Designing a minibinder against a DUF4258 domain-containing protein

How can a small helical protein grip a surface that mixes greasy side chains with charges of both signs? It has to cover the nonpolar parts while finding partners for the polar groups it buries. That is the problem posed by this site on a DUF4258 domain-containing protein from Thalassobaculum sp.

Target sequence: MIHMWLMGNVTPFRRPINWANLRTDEAEAVIRGRVKPETTGNVIFVPHAWERVSEREITREDVFEILRTGRCHDQPARNERGHWQVIVAKRLAGQRLAGAVTVVYENEDKLVIRTVEWIDPR

Starting binder, 66 residues: QPYSPDFTPEEKRARLEIGLRRFRELKRKLGGKSKNEVANEFMRQYGNSVDAEDFFDFLDEEERKQ

The predicted pose of the binder on its target:
């Protein structure tokens, strides 16, 4: 907590997450907690997502930055397999909005990146 | 052959079983790595052989049986 050393404890996102109805602020908090600089191993790229990263000029490092500091671009929703899914987006260098379609698992710290897209047309 | 959603349920299940064996081999080979680090390596080496979410659900279910 680099900026909070003098202000005491910031309440981390450790209180129970409402997994029955996941909100954007909860999703952002869970994602940020799983993608700290020392824990990048929690981010799992499926092959399709890796191919999209290459095609879109968005690097894996960019995806980590999107997850760490981006905002939910849509409301978290259950996907076809019943997992929480949300697009996390951030305006990258060159000022285009990039998004990562992210599956947020309840019972493990993993995040699964299904794909990465430029949201804004070039 | 890459995974297809059009595979029969039997082929899909067979791929999950093979995937589980491969995951366990990777876990042994990569001792000291977290489960998610092993899963990332599994996706890198074998990710086209299964549906990723189906596989992670299958893996989670199999681990609960212990």
């Amino acid at each position: 907590m680099i900026h909070m050393w003098l202000m005491g404890n910031v309440t981390p996102f450790r209180r129970p997450i409402n997994w029955a109805n996941l909100r954007t602020d909860e999703a952002e908090a869970v994602i940020r907690g799983r993608v700290k600089p020392e824990t990048t191993g929690n981010v799992i790229f499926v092959p399709h997502a890796w191919e999209r990263v290459s095609e879109r000029e968005i690097t894996r490092e960019d995806v980590f930055e999107i997850l760490r500091t981006g905002r939910c671009h849509d409301q978290p929703a259950r996907n076809e397999r019943g997992h929480w899914q949300v697009i996390v987006a951030k305006r990258l260098a060159g000022q285009r909005l990039a998004g990562a379609v992210t599956v947020v698992y309840e019972n493990e710290d993993k995040l699964v990146i299904r794909t990465v897209e430029w949201i804004d047309p070039r | 052959q890459p995974y297809s959603p059009d595979f029969t349920p039997e082929e899909k299940r067979a791929r999950l079983e093979i995937g589980l064996r491969r995951f366990r081999e990777l876990k042994r080979k990569l001792g000291g790595k977290s489960k998610n680090e092993v899963a990332n390596e599994f996706m890198r080496q074998y990710g086209n052989s299964v549906d990723a979410e189906d596989f992670f659900d299958f893996l989670d279910e199999e681990e609960r049986k212990q």

All structures and outcomes here are computed predictions, with no laboratory measurement behind them. Each round makes replacements in the template, meaning the best design so far, and compares the result with it.

Problem: Would N36P+E53Q be a step backward for this binder?

Solution: Yes, predicted binding worsens greatly. In the template, N36 in binder helix 2 hydrogen-bonds to target N42 and rests against target K110. Binder E53, in helix 3, forms a salt bridge with target R114 and hydrogen bonds with target N79 and H83. The variant cannot be placed reliably on the target. Proline can disturb a helix and glutamine removes a charge, so either could be responsible.

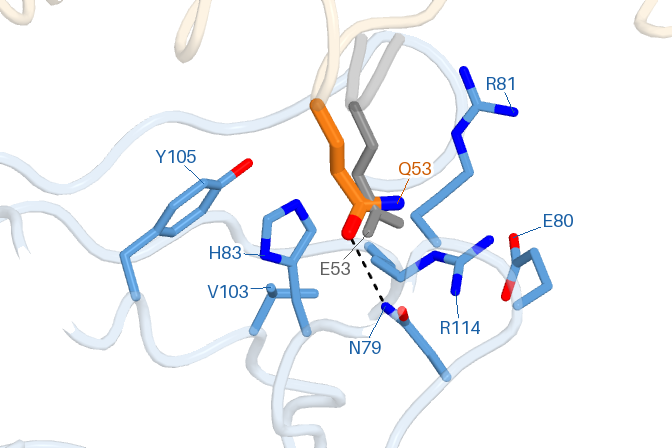
E53Q, with the old side chain in gray, the new one in orange and target residues, including N79, H83 and R114, in blue. Each close-up shows one of several predicted models, with close polar atoms joined by dashes; the description keeps to bonds found in a majority of the models.

Problem: What would you expect if N36Y alone were applied to the binder?

Solution: Expect much weaker binding. Again no dependable bound structure emerges. A large ring replaces the small amide, which suggests that the fit beside target N42 and K110 is sensitive to shape.

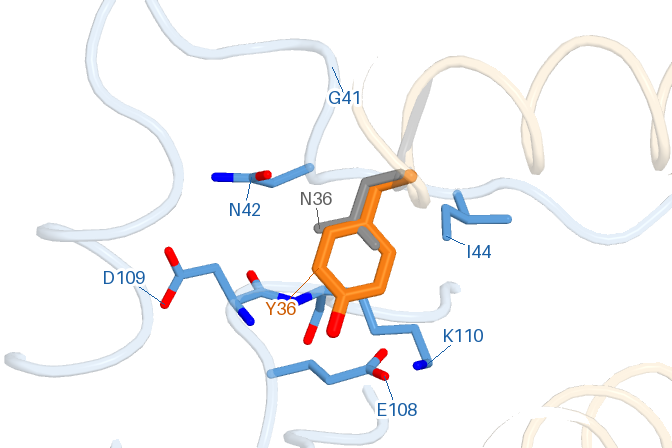
N36Y, overlaid on the template's pose, near target N42, I44 and K110.

Problem: How does E37Y affect the binder's recognition of the target?

Solution: Predicted recognition looks essentially the same, so the template stays. Whether glutamate or tyrosine, this helix 2 residue only grazes target G41, which probably leaves its chemistry little to act on.

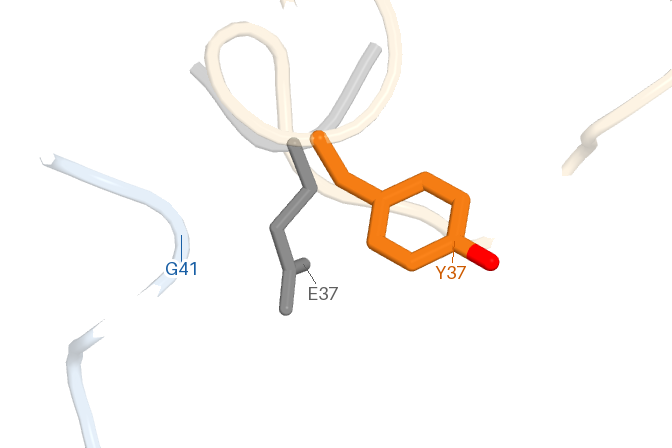
E37Y beside target G41.

Problem: Would N36Q+A39S compromise the binder's hold on the target?

Solution: Yes, the predicted hold is severely compromised, and the binder's placement becomes uncertain. Glutamine lengthens the side chain that hydrogen-bonded to target N42. Serine adds a hydroxyl where binder A39, also in helix 2, brushed the nonpolar target I44. This round cannot separate the two effects.

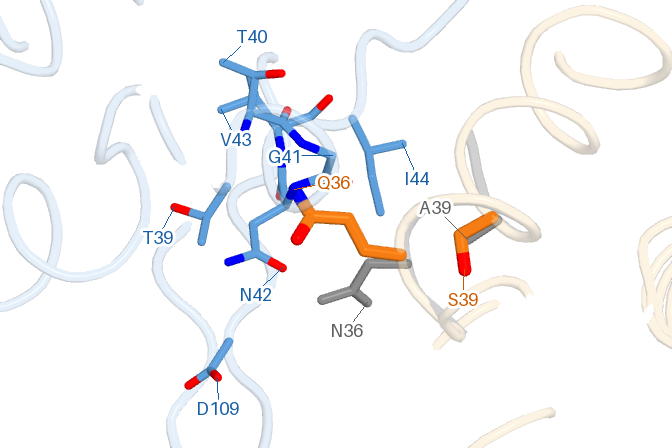
N36Q+A39S, overlaid on the template's pose, near target G41, N42 and I44.

Problem: Is K35Y likely to strengthen binding?

Solution: No, it is predicted to weaken it. K35, in binder helix 2, forms a salt bridge with target E108, though it also lies near the positive target K110. Tyrosine makes no lasting contact, so it apparently gives up an attraction without supplying a substitute.

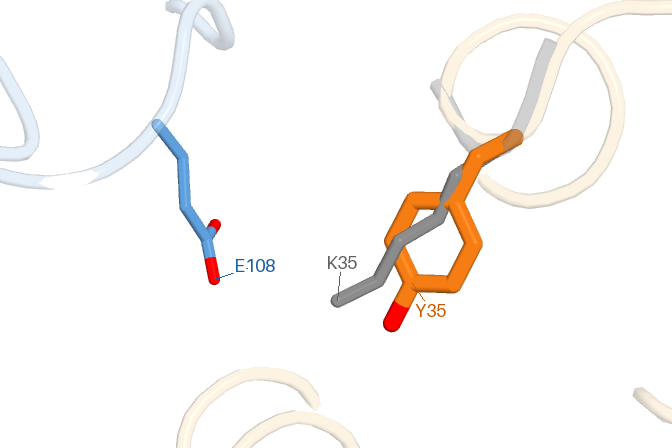
K35Y near target E108.

Problem: Is a colleague justified in thinking that the M43Y variant binds more poorly than the template?

Solution: Yes, modelled binding is far poorer. Binder M43, in helix 2, lies against target I44 and V46. Tyrosine keeps I44 but trades V46 for target P47. Binder N48 also loses touch with P47, and binder E53 loses its hydrogen bond to target N79, though it gains a salt bridge with target R81. The rigid ring probably fits this nonpolar patch less well than flexible methionine and displaces its neighbours.

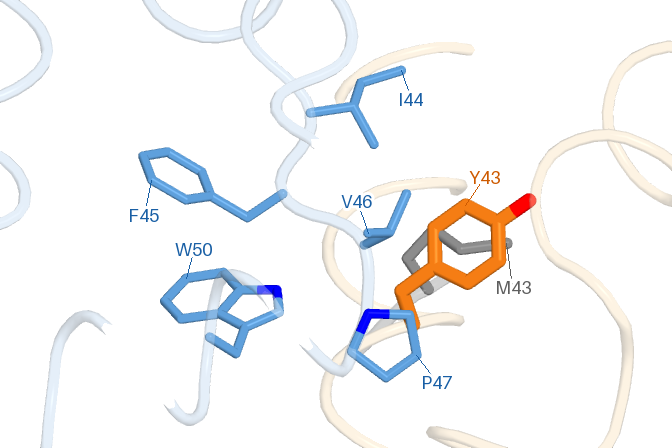
M43Y among target I44, V46 and P47.

Problem: Would N36Q by itself set the binder back?

Solution: Yes, predicted binding falls sharply, with no reliable docked arrangement. One extra methylene is thus enough to do the damage without A39S. Glutamine keeps the amide, so the contact with target N42 seems to depend on reach as well as chemistry.

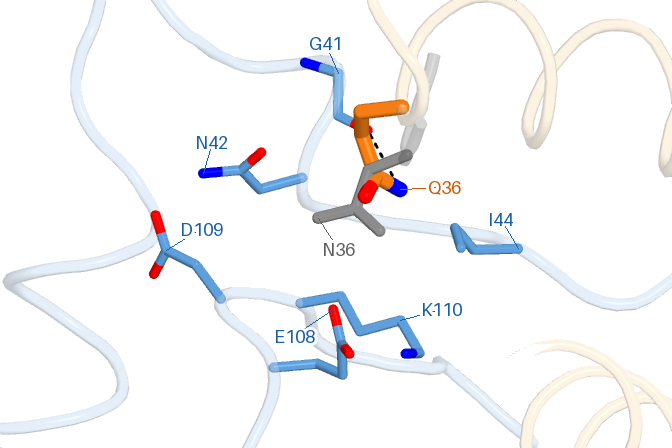
N36Q near target N42, D109 and K110.

Problem: What would you expect from N40L?

Solution: Expect much weaker binding. N40, in binder helix 2, rests on target I44 and hydrogen-bonds to the backbone of target V43. With leucine, the binder finds no convincing position. Leucine is similar in size but its side chain cannot hydrogen-bond, so it would probably leave a covered backbone group without a partner.

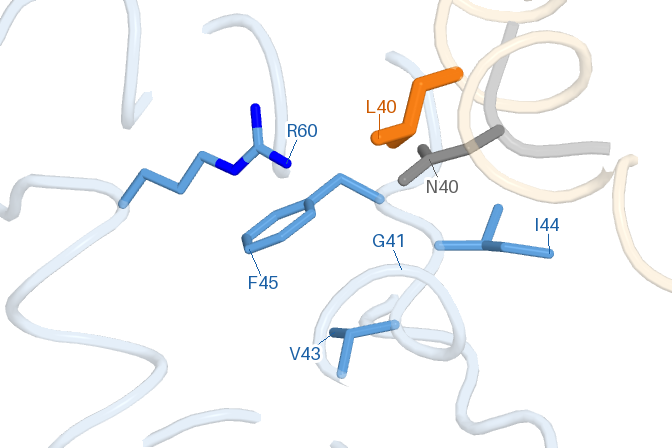
N40L near target V43, I44 and F45.

Problem: What does D54G do to recognition of the target?

Solution: Predicted recognition suffers. D54, in binder helix 3, forms a salt bridge with target R81, which glycine hardly reaches. Binder D57 picks up a bridge to R81, but binder E53 loses its hydrogen bond to target H83. The rearrangement apparently falls short, and glycine may also loosen the helix.

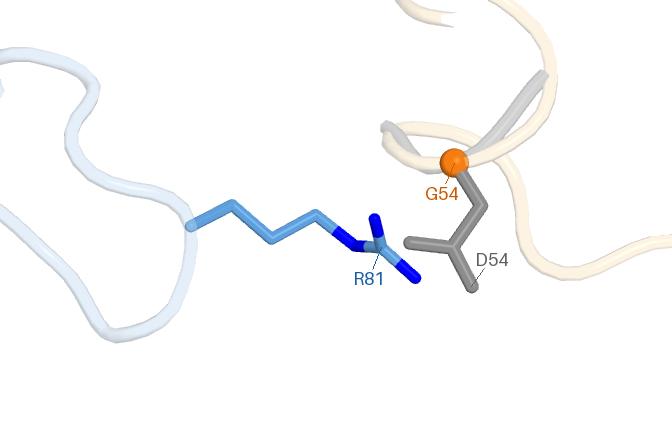
D54G beside target R81.

Problem: Would F56A loosen the binder's hold?

Solution: Yes, the computed hold is much looser. F56, in binder helix 3, covers target I44, K110 and V112, whereas alanine touches only target Y105. Binder M43 also comes away from target I44 and V46, and binder N48 from target P47. The bulk at position 56 seems to seat the whole nonpolar contact.

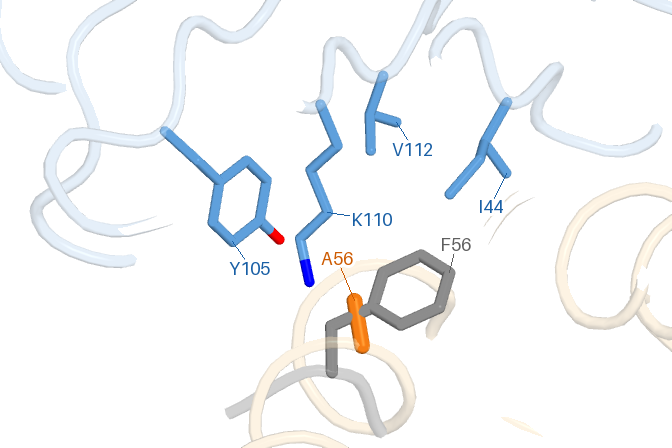
F56A among target I44, Y105, K110 and V112.

Problem: Is N48E+S49Y likely to strengthen binding?

Solution: Yes, predicted binding improves, and this becomes the template. Both positions are in binder helix 2. Position 48 stays against target P47, now with a like charge nearby in target E51, while position 49 makes no lasting contact before or after. These contacts do not explain the gain, and neither replacement can be credited alone. The helix may settle closer, since binder E37, A39 and N40 now lean on target G41, I44 and W50, respectively.

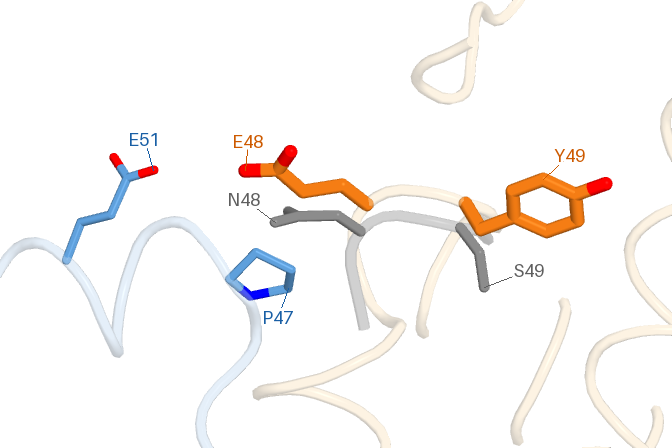
N48E+S49Y, with target P47 and E51.

Problem: Is a colleague justified in thinking that the D60Y variant binds more poorly than the template?

Solution: No, it is predicted to bind more strongly and is carried forward. In the template, D60 in binder helix 3 pairs with target K110 but sits near the negative target E108. Tyrosine instead lies against target N107 and E108. Removing the repulsion and adding a broad contact surface plausibly outweigh the lost salt bridge.

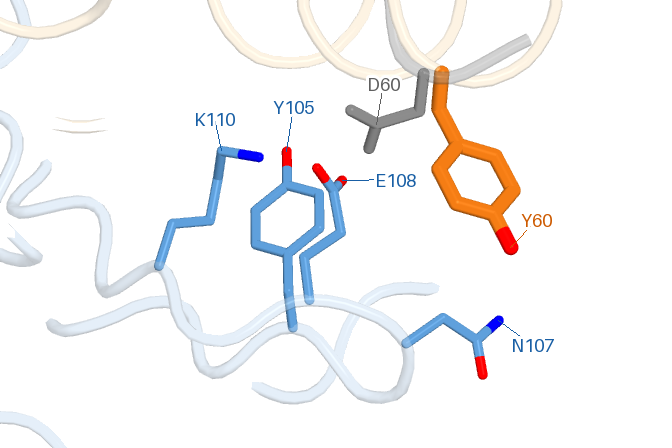
D60Y near target N107, E108 and K110.

Problem: Would E48G+F56Y be a step backward?

Solution: Yes, modelled binding worsens greatly, and the template stays. Glycine gives up the contact of binder E48 with target P47. Tyrosine at binder position 56 keeps target I44 and V112 but loses target Y105 and K110. A more flexible helix or a hydroxyl in greasy surroundings could each be costly, and the pair leaves the cause open.

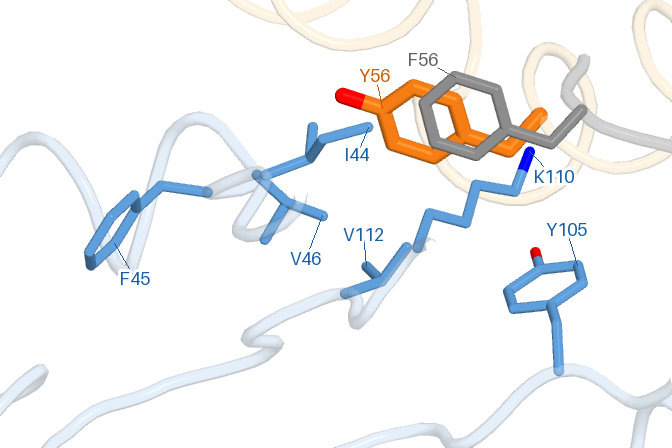
F56Y among target I44, Y105, K110 and V112.

Problem: What would you expect from G47L+D54E?

Solution: Expect much weaker binding. Leucine, in binder helix 2, presses on target P47, which glycine only skimmed. Glutamate at binder position 54 still touches target R81 but loses the salt bridge, and binder E53 loses its hydrogen bond to target H83. Crowding at P47, a misplaced carboxylate or both may be to blame.

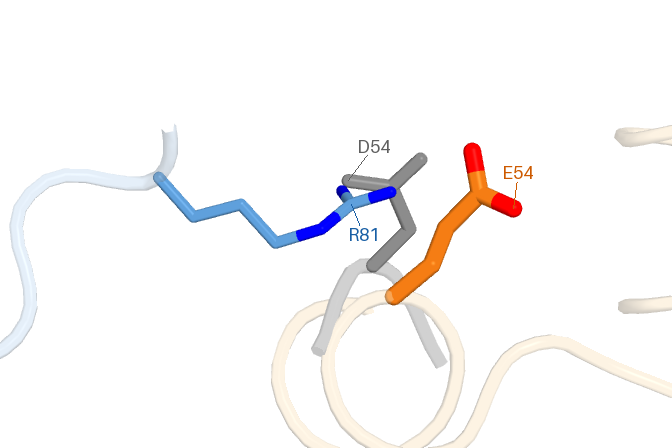
D54E beside target R81.

Problem: How does D6N affect recognition of the target?

Solution: Predicted recognition is about the same, and the replacement is not kept. This binder loop position has no lasting contact with the target as either aspartate or asparagine. A few contacts shift elsewhere, with no evident net effect.

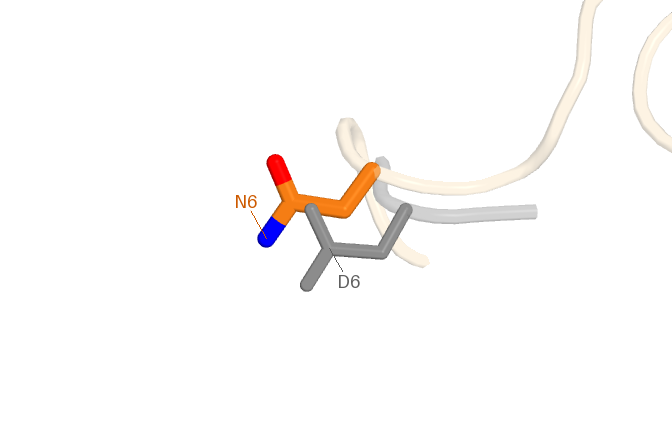
D6N, with no target residue close enough to be drawn.

Problem: Would F56L compromise the binder's hold?

Solution: Unlikely; the predicted hold tightens, making this the new template. Leucine keeps target I44 and V112 while releasing target Y105 and K110. Binder N40 gains hydrogen bonds with target W50 and binder M43 reaches target P47, although binder K35 loses its bridge to target E108. Leucine may supply the bulk that alanine lacked while letting the helices settle better than a ring allows.

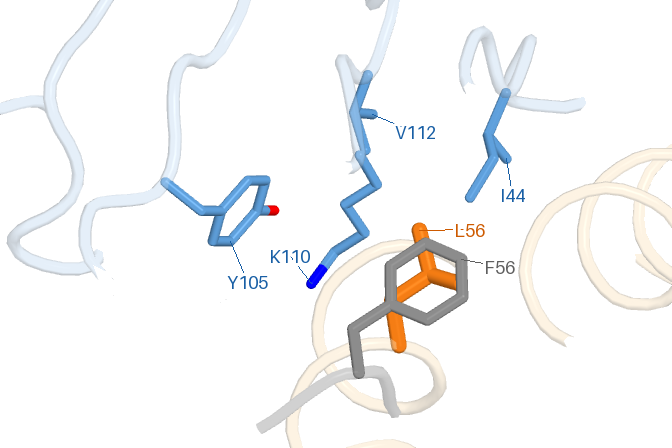
F56L among target I44, Y105, K110 and V112.

Problem: Is N36Y likely to strengthen binding on the current template?

Solution: No, it is predicted to weaken it. Binder N36 here hydrogen-bonds to target N42 and D109. Tyrosine now finds a bound position, touching target N42, I44, E108, D109 and K110 and hydrogen-bonding to E108 and the D109 backbone. Yet the hydrogen bond to N42 goes, as do a backbone hydrogen bond from binder N40 to target W50 and the contact of binder M43 with target P47. The ring seems to gain local contacts at the expense of the wider fit.

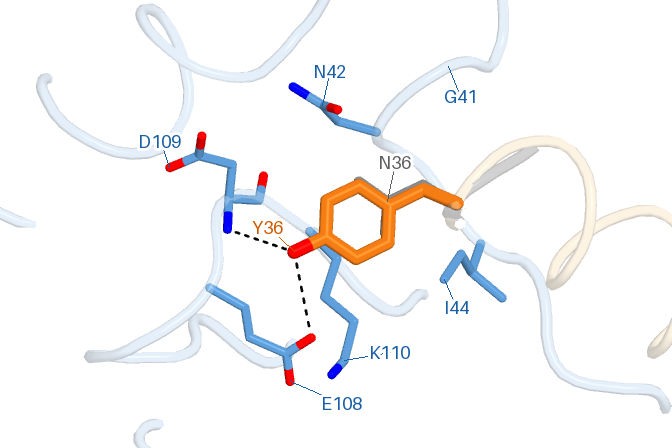
N36Y among target N42, I44, E108, D109 and K110.

The best design overall carries N48E+S49Y+F56L+D60Y. It is predicted to bind far better than the starting binder, with a confidently modelled interface.

Final sequence: QPYSPDFTPEEKRARLEIGLRRFRELKRKLGGKSKNEVANEFMRQYGEYVDAEDFLDFLYEEERKQ

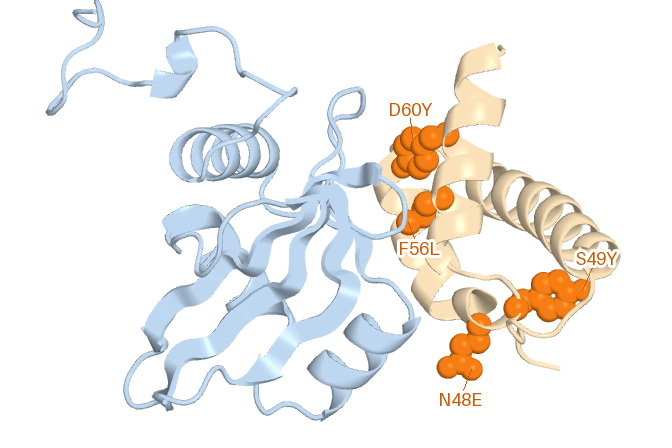
The final complex, with the target in pale blue, the binder in pale orange and side chains that differ from the start as orange spheres.

What does this target want from a binder? The predictions favor small polar amides at binder positions 36 and 40, with N36 hydrogen-bonding to target N42 and D109, and N40 to target W50 and the neighbouring strand's backbone. For the nonpolar patch of target I44, V46, P47 and V112, they favor flexible methionine at binder position 43 and medium-sized leucine at 56, with A52 alongside.

Target R81 and R114 are met by the acidic binder residues D51, E53 and D54. Beside target E108, the predictions prefer tyrosine to aspartate at binder position 60. Binder E48 and Y49 are supported only as a pair, while positions 6 and 37 tolerate the replacements tried.

The predictions argue against a longer or bulkier side chain at binder position 36, leucine at 40, tyrosine at 35 or 43, and stripping 54 or 56 down to glycine or alanine. They also disfavor N36P+E53Q, E48G+F56Y and G47L+D54E as combinations. Extra contacts at one position appear to help only when the rest of the interface stays well seated.